# Mutating a minibinder against an AsnC/Lrp family protein

The target was the transcription regulator AsnC/Lrp ligand binding domain-containing protein.

Target sequence: MDELLKLLRGDASLTPGQIAARLDRDEAEVNSQIKSLEDEGVILGYRTIINEDKLEVDLVRAVIEVKITPEREGGFDRLAARIAKFDEVHSCYLMSGGYDLMVVVEGSDLKAVSSFVSEKLATIQGVISTVTHFMLKPYKEQGVLIGGEFSDEKLAVSP

Starting minibinder sequence: RRRRLTSKEILMEIYDAARRVHRTGEPIRLRLNDLRVLVVLENGQPVAYVTFPDGQYMIIPFYFR

This is the structural model for those sequences.
Amino acid sequence: MDELLKLLRGDASLTPGQIAARLDRDEAEVNSQIKSLEDEGVILGYRTIINEDKLEVDLVRAVIEVKITPEREGGFDRLAARIAKFDEVHSCYLMSGGYDLMVVVEGSDLKAVSSFVSEKLATIQGVISTVTHFMLKPYKEQGVLIGGEFSDEKLAVSP
Amino acid sequence: RRRRLTSKEILMEIYDAARRVHRTGEPIRLRLNDLRVLVVLENGQPVAYVTFPDGQYMIIPFYFR
């Protein structure tokens, strides 16, 4: 993996100037390299990882096991692509067994997730069954430890 | 006036009820905000039936050891 990509993957808030300093590169070169990676689709986007427990928001996340009938000409890809396009869907993976797609969704409450499943997901031709598992507590997200337990563990003395 | 539960609090109450049903085998009924929840043992595992005010429901299965 390119050293520039390694830096951005570890901290997407780094500026081109900071990257240039760390890699001993010209800042204009770094700007051009980032732009090229974006244009080529190597860099697809940037995300901020937020400890939602520190916000006064109510969000629900669920992992949905989806079993599908493969399409004759597209296998799993056509149906997976259709499912992945829903705004509620935050991840969609083809799985190696047990079920076909792992679909991660977010909603404002349980009803929002329930309605997505019953009205949008389970109604798609080719979807055989769905099983919804709600995420109760996040401990680590995309390599970042989630706040409160990390902070509380540092302050808490072991028994 | 009773404080409304957050979705996280609702899910934790259902999870706790599922743990108890798994241990005892006895069904549990809950009212959480405007939701009616029935947790029962099916094939050795708890299953929660969550009914919304409009009569729609969803099923939350659990897989405990």

All structures and binding effects described here were computed, and none was measured.

## Mutant 1: M58H

The binder's M58, on strand 4, lay against target S114 and F134. Consider M58H, which tended to worsen predicted binding. The histidine kept both neighbours, hydrogen-bonded to S114 and reached target V117. The added contacts evidently did not pay, perhaps because a rigid, polar ring suited this largely nonpolar patch less well than flexible methionine.

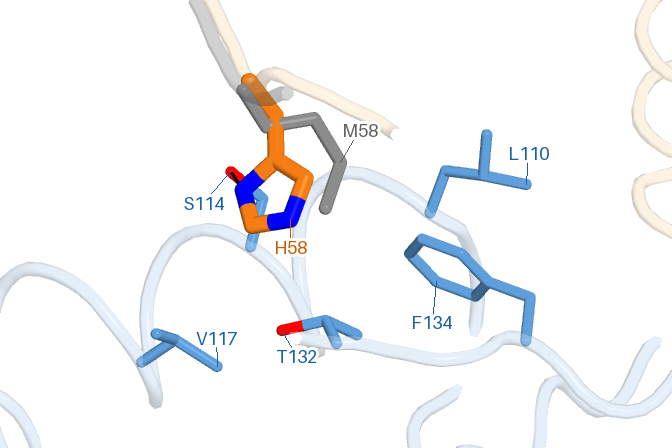
M58H beside target S114, V117 and F134, with the old side chain in gray, the new one in orange and target residues in blue. Here and below, any dashes link polar atoms that lie close in one sampled model; the text goes by what most predictions agree on, which may be fewer bonds.

## Mutant 2: M58R

M58R put arginine in place of the same methionine, over target S114 and F134. This variant was predicted to bind far less avidly than the incumbent, still the starting design. It could not be placed reliably on the target. Arginine is long and flexible too, so the likely problem was burying its bulky, charged tip.

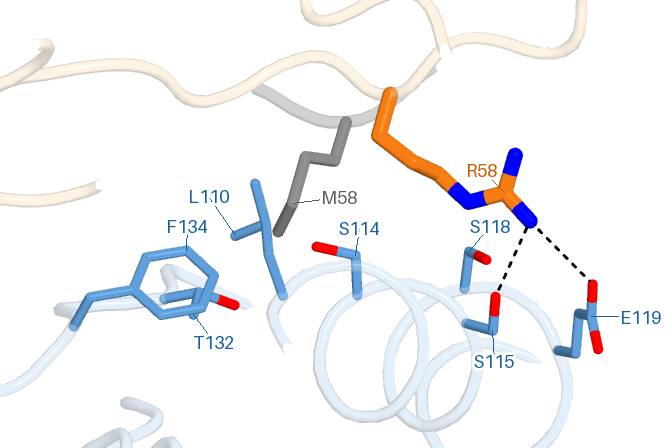
M58R with surrounding target residues, including L110, S114, E119 and F134.

## Mutant 3: T6V, K8R, P61Y

T6V changed a binder loop residue that grazed target D58, K8R a helix 1 lysine salt-bridged to target D53, and P61Y a strand 4 proline resting on target V131. Computed affinity turned out far lower. With no trustworthy model of the complex, I could not apportion blame, although replacing proline changes backbone freedom as well as bulk.

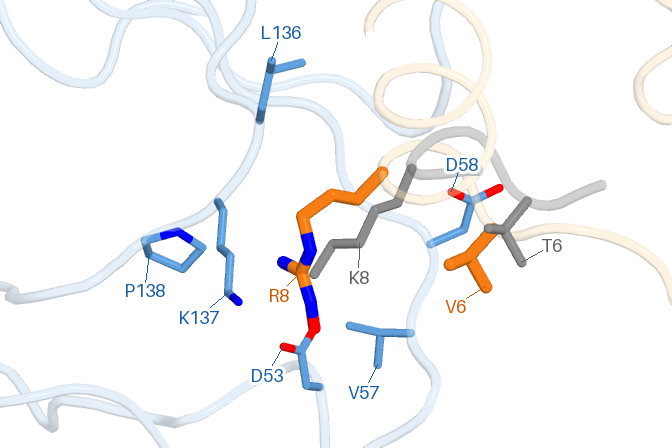
K8R and T6V near target D53, V57 and D58.

## Mutant 4: S7K, F52R, P61F

S7K replaced a helix 1 serine hydrogen-bonded to target D58. F52R replaced a strand 3 ring lying across target L110, K111 and S114, and P61F the proline on target V131. Together they were predicted to strongly disfavor complex formation. No convincing binding mode emerged. A positive charge beside target K111 was a plausible cause, but this mutant could not separate the three mutations.

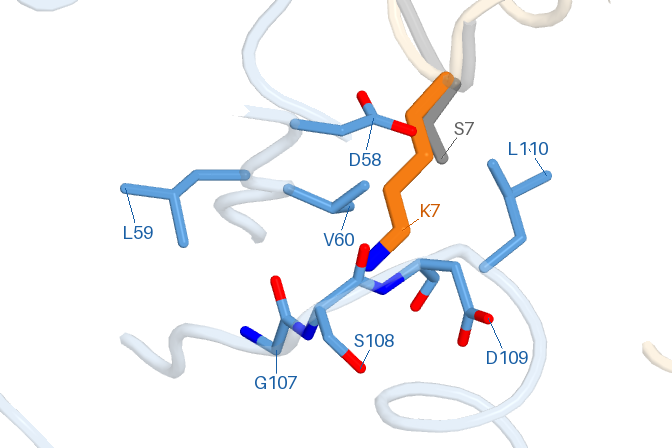
S7K, with the mutant laid onto the earlier design's pose, near target D58, V60, S108 and D109.

## Mutant 5: S7N

S7N changed only that serine, which held target D58 through backbone and side-chain hydrogen bonds. Modelled target engagement improved, and this mutant became the incumbent. Asparagine kept those bonds, added others to the backbone of target D58 and S108, and nestled against target D58, V60 and D109. Its longer reach and its amide, both donor and acceptor, probably let it satisfy backbone groups that serine could not.

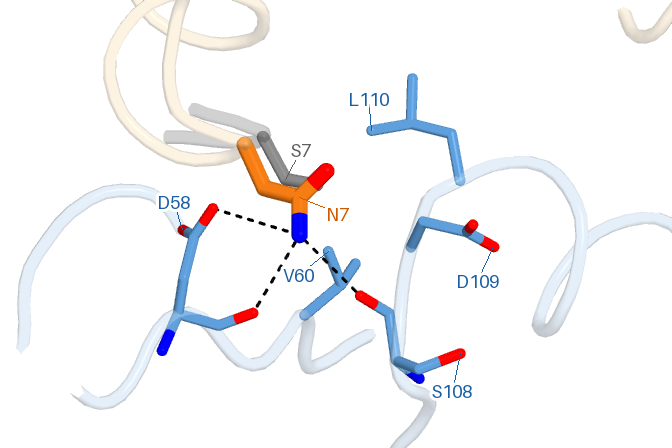
S7N among target D58, V60, S108 and D109.

## Mutant 6: T6S

In the new incumbent, the binder's loop residue T6 leaned on target D58. Consider T6S, which tended to leave predicted binding alone. Lacking the methyl group, serine only brushed D58, suggesting that this contact was worth little. The incumbent kept its threonine.

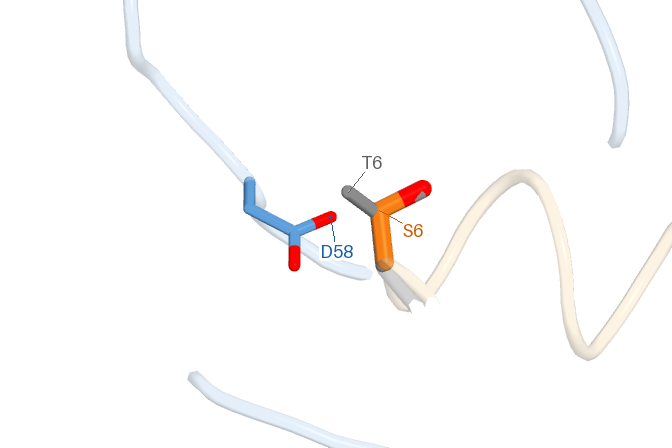
T6S next to target D58.

## Mutant 7: D54E, M58A, I60V

D54E lengthened a binder loop acid paired with target K111. On strand 4, M58A trimmed the methionine touching target S114, T132 and F134, and I60V shortened an isoleucine on F134. This variant was expected to bind much less avidly than the incumbent. Glutamate preserved the salt bridge and valine still met F134, but alanine scarcely reached even S114. Lost methionine packing was my leading explanation, though M58A was never tested alone.

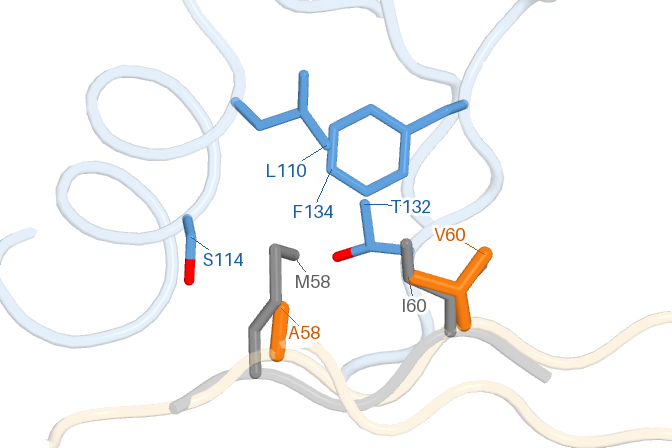
M58A and I60V facing target L110, S114, T132 and F134.

## Mutant 8: I60T

I60T placed a smaller, polar side chain where the binder's isoleucine touched target F134. Predicted affinity came out essentially unchanged, and the incumbent stayed. Threonine still met F134 and added a hydrogen bond to the backbone of target T132. That bond may have just offset the lost nonpolar surface and the cost of desolvating a hydroxyl.

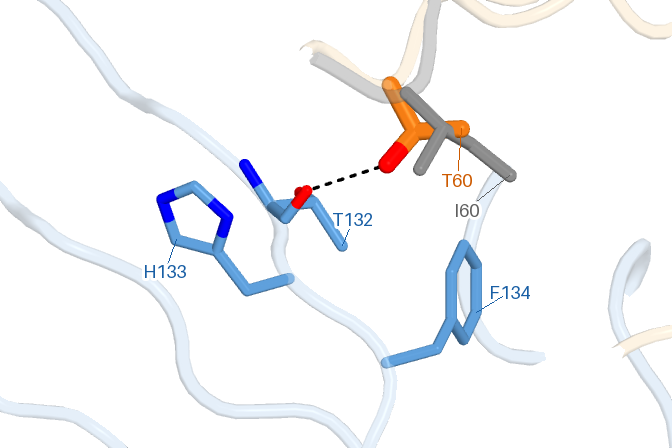
I60T alongside target T132, H133 and F134.

## Mutant 9: F52R

F52R, now alone, replaced the binder phenylalanine covering target L110, K111 and S114. In the calculations it heavily disfavored complex formation. No dependable bound arrangement was found. The ring probably shielded the leucine and the lysine's aliphatic stem, whereas arginine would bring like charges together. This mutation could by itself have accounted for mutant 4.

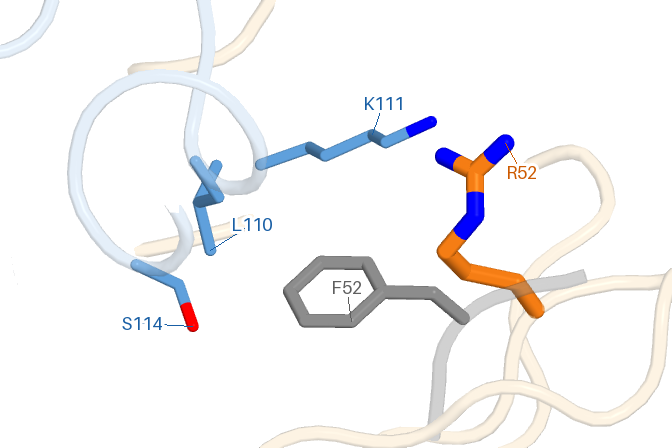
F52R with target L110, K111 and S114.

## Mutant 10: K8E, M58F, I60V

K8E reversed the charge of a binder lysine that, in the incumbent, hydrogen-bonded to the backbone of target V57. M58F set a ring over target S114, T132 and F134, and I60V shortened the isoleucine on F134. Predicted target engagement was reduced. The phenylalanine added target V117 and the valine kept F134, but the glutamate sat near target D53, and binder M12 lost its contact with target L136. Repulsion between the acids may have shifted helix 1, though the other mutations could have contributed.

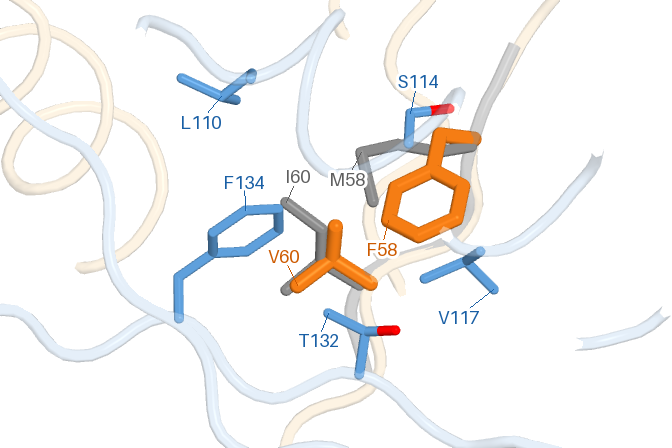
M58F and I60V near target S114, V117, T132 and F134.

## Mutant 11: L11F, D54Q, M58Y

Binder L11, on helix 1, sat against target L110 and F134. Binder D54 paired with target K111, and binder M58 spanned target S114, T132 and F134. Consider L11F, D54Q and M58Y together, which sharply worsened predicted binding. The complex was too uncertain to read contacts from. Two new rings may have crowded target F134 just as the salt bridge was removed.

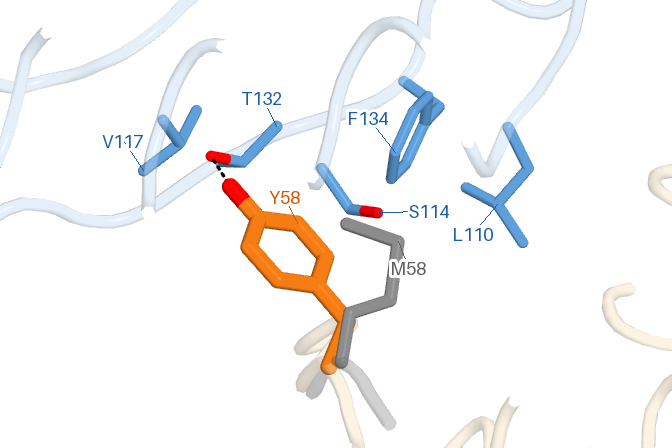
M58Y among target L110, S114, V117, T132 and F134.

## Mutant 12: I59T, I60T, R65Q

I60T again replaced the isoleucine on target F134, now with I59T on strand 4 and R65Q at the binder's C-terminus, two positions lacking any persistent target contact. This variant was predicted to bind more avidly than the incumbent and took its place, carrying S7N along.

Binder T60 touched target F134 and hydrogen-bonded to the backbone of target T132. Binder T59 skimmed T132, while binder Q65 found no lasting partner. The unmutated binder P61 gained packing and a backbone hydrogen bond with target H133, suggesting closer pairing of the two strands. Since I60T alone had been neutral, one or both companions apparently mattered, though their own contacts did not explain how.

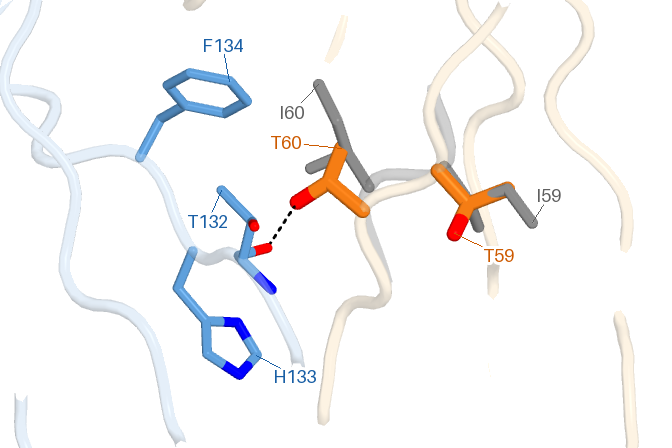
I60T and I59T alongside target T132, H133 and F134.

## Mutant 13: Y57T, M58L, P61Y

All three mutations fell on binder strand 4. Y57T changed a tyrosine grazing target S114, M58L the methionine on target S114, T132 and F134, and P61Y the proline against target V131 and H133. Modelled affinity turned out much lower. Threonine still grazed S114, while leucine gained target L110 but lost T132. The new tyrosine kept V131 and the backbone bond to H133, but no longer packed against that histidine. Binder Q56 also lost its hydrogen bond to target K111. I suspected a poorly seated strand, with no single mutation identifiable as the cause.

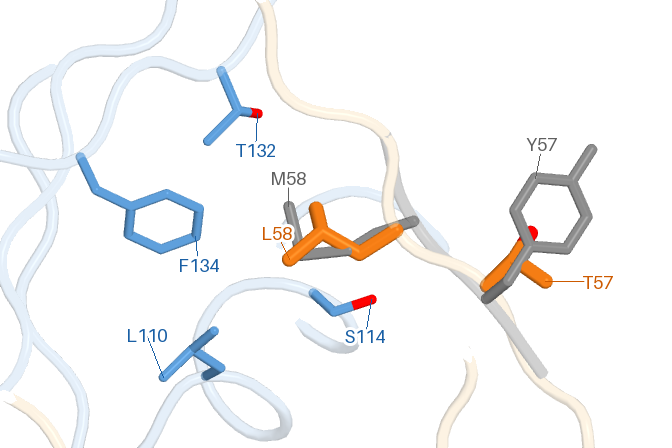
M58L and Y57T near target L110, S114, T132 and F134.

## Mutant 14: T60I

T60I restored isoleucine where the binder's threonine touched target F134 and bonded to the backbone of target T132. The reversion was predicted to disfavor complex formation. Isoleucine retained F134, but the hydrogen bond disappeared, as did binder P61's packing and backbone bond with target H133. Threonine therefore mattered in this background, probably by holding the strands together, although mutant 8 showed it was not sufficient alone.

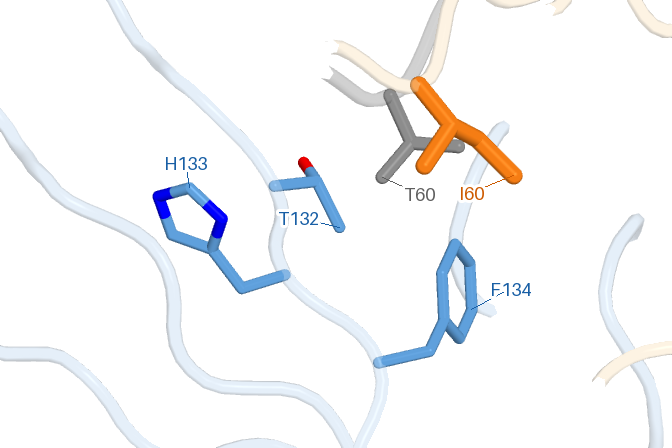
T60I beside target T132, H133 and F134.

## Mutant 15: T6D, D54S, Q56N

T6D introduced an acid where the binder lightly touched target D58. D54S and Q56N shortened the binder residues that held target K111 by a salt bridge and a hydrogen bond, respectively. The computed effect was reduced target engagement. Serine hardly reached K111, asparagine made no consistent contact, and the new aspartate lay close to target D58. Both the released lysine and the facing negative charges plausibly contributed.

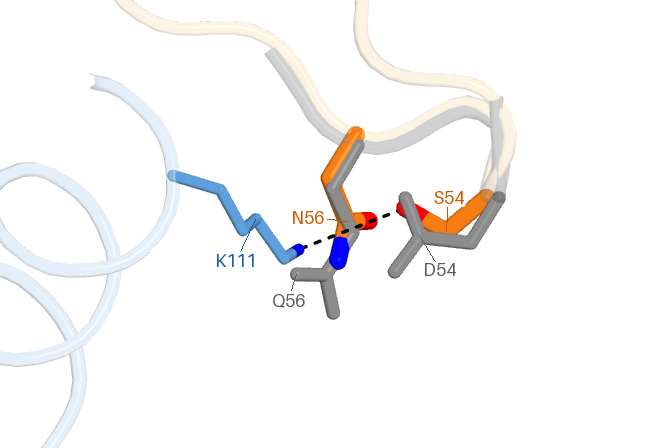
D54S and Q56N around target K111.

## Mutant 16: L11M, V50I, Y63R

Binder L11 rested on target L110 and F134, binder V50 on strand 3 just reached L110, and the binder's loop residue Y63 lay against target H133. Consider L11M, V50I and Y63R, which together left predicted binding about level, so the incumbent stayed. Methionine added target V60, isoleucine brushed L110 and F134, and binder N7 gained contact with L110. Arginine traded H133 for a salt bridge with target E65. Gains and losses may have cancelled, or each may have been small.

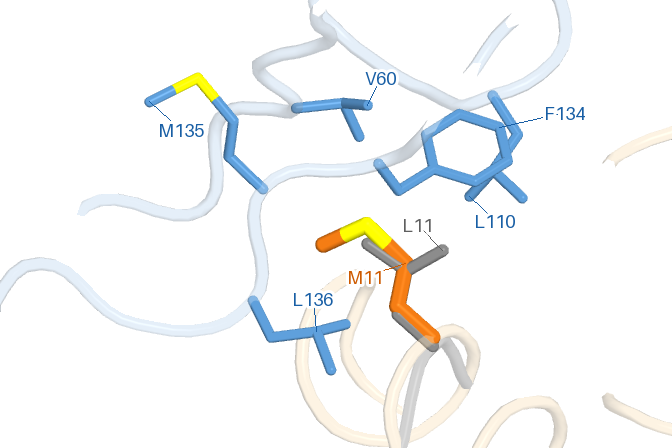
L11M among target V60, L110, F134 and L136.

## Mutant 17: N7I, M58F, T60W

N7I removed the binder amide bonded to target D58 and S108. M58F replaced the methionine on target S114, T132 and F134, and T60W the threonine against T132 and F134. This variant was expected to bind far less avidly than the incumbent. It gave no credible docked structure. Losing side-chain hydrogen bonds at two sites while forcing large rings toward F134 was a reasonable, but untested, explanation.

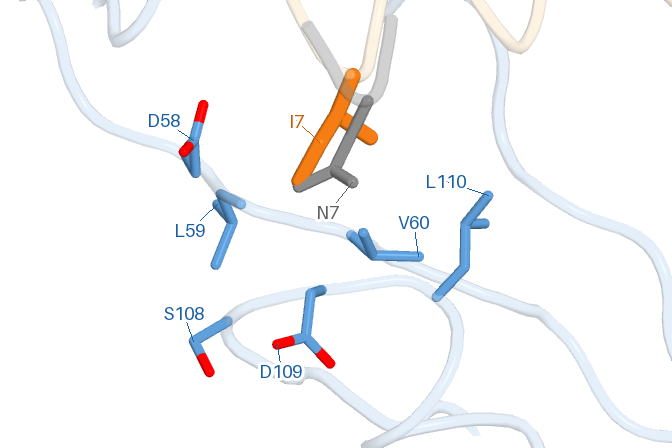
N7I near target D58, V60, S108 and D109.

## The resulting design

The best design was mutant 12, which carried S7N, I59T, I60T and R65Q. It was predicted to bind far better than the start, and its interface was modelled with confidence.

Final sequence: RRRRLTNKEILMEIYDAARRVHRTGEPIRLRLNDLRVLVVLENGQPVAYVTFPDGQYMTTPFYFQ

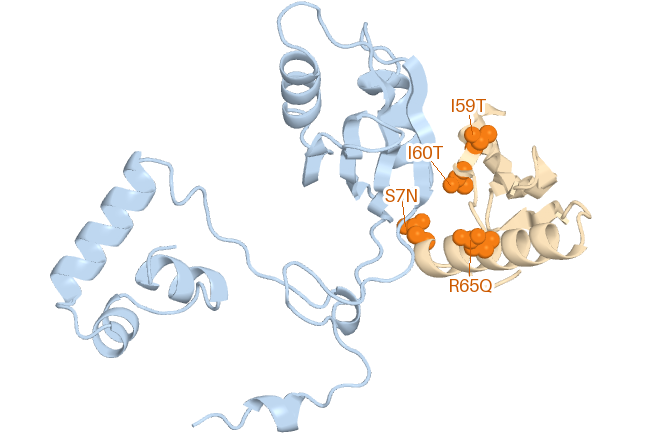
The whole final complex, with the target in pale blue, the binder in pale orange and side chains that differ from the start as orange spheres.

## What this target wanted from a binder

The predictions favored nonpolar cover for target L110, F134 and L136, supplied by binder I10, L11, M12, Y15, F52 and M58. No mutant that replaced the flexible methionine at binder position 58 matched its incumbent, though only histidine and arginine were tested alone.

Around that core, they favored polar side chains that reached the target's backbone: asparagine at binder position 7 for target D58 and S108, and threonine at binder position 60 for target T132. The threonine helped only when accompanied by I59T and R65Q, with binder P61 then engaging target H133. Target K111 was served by an acid at binder position 54 and glutamine at 56. Binder position 6 tolerated serine, and positions 11, 50 and 63 accepted a joint change.

The clearest thing to avoid was arginine at binder position 52 or 58. Combined mutants argued more tentatively against acids near target D53 and D58, shortening the partners of target K111, and aromatic rings at binder positions 11, 58, 60 and 61.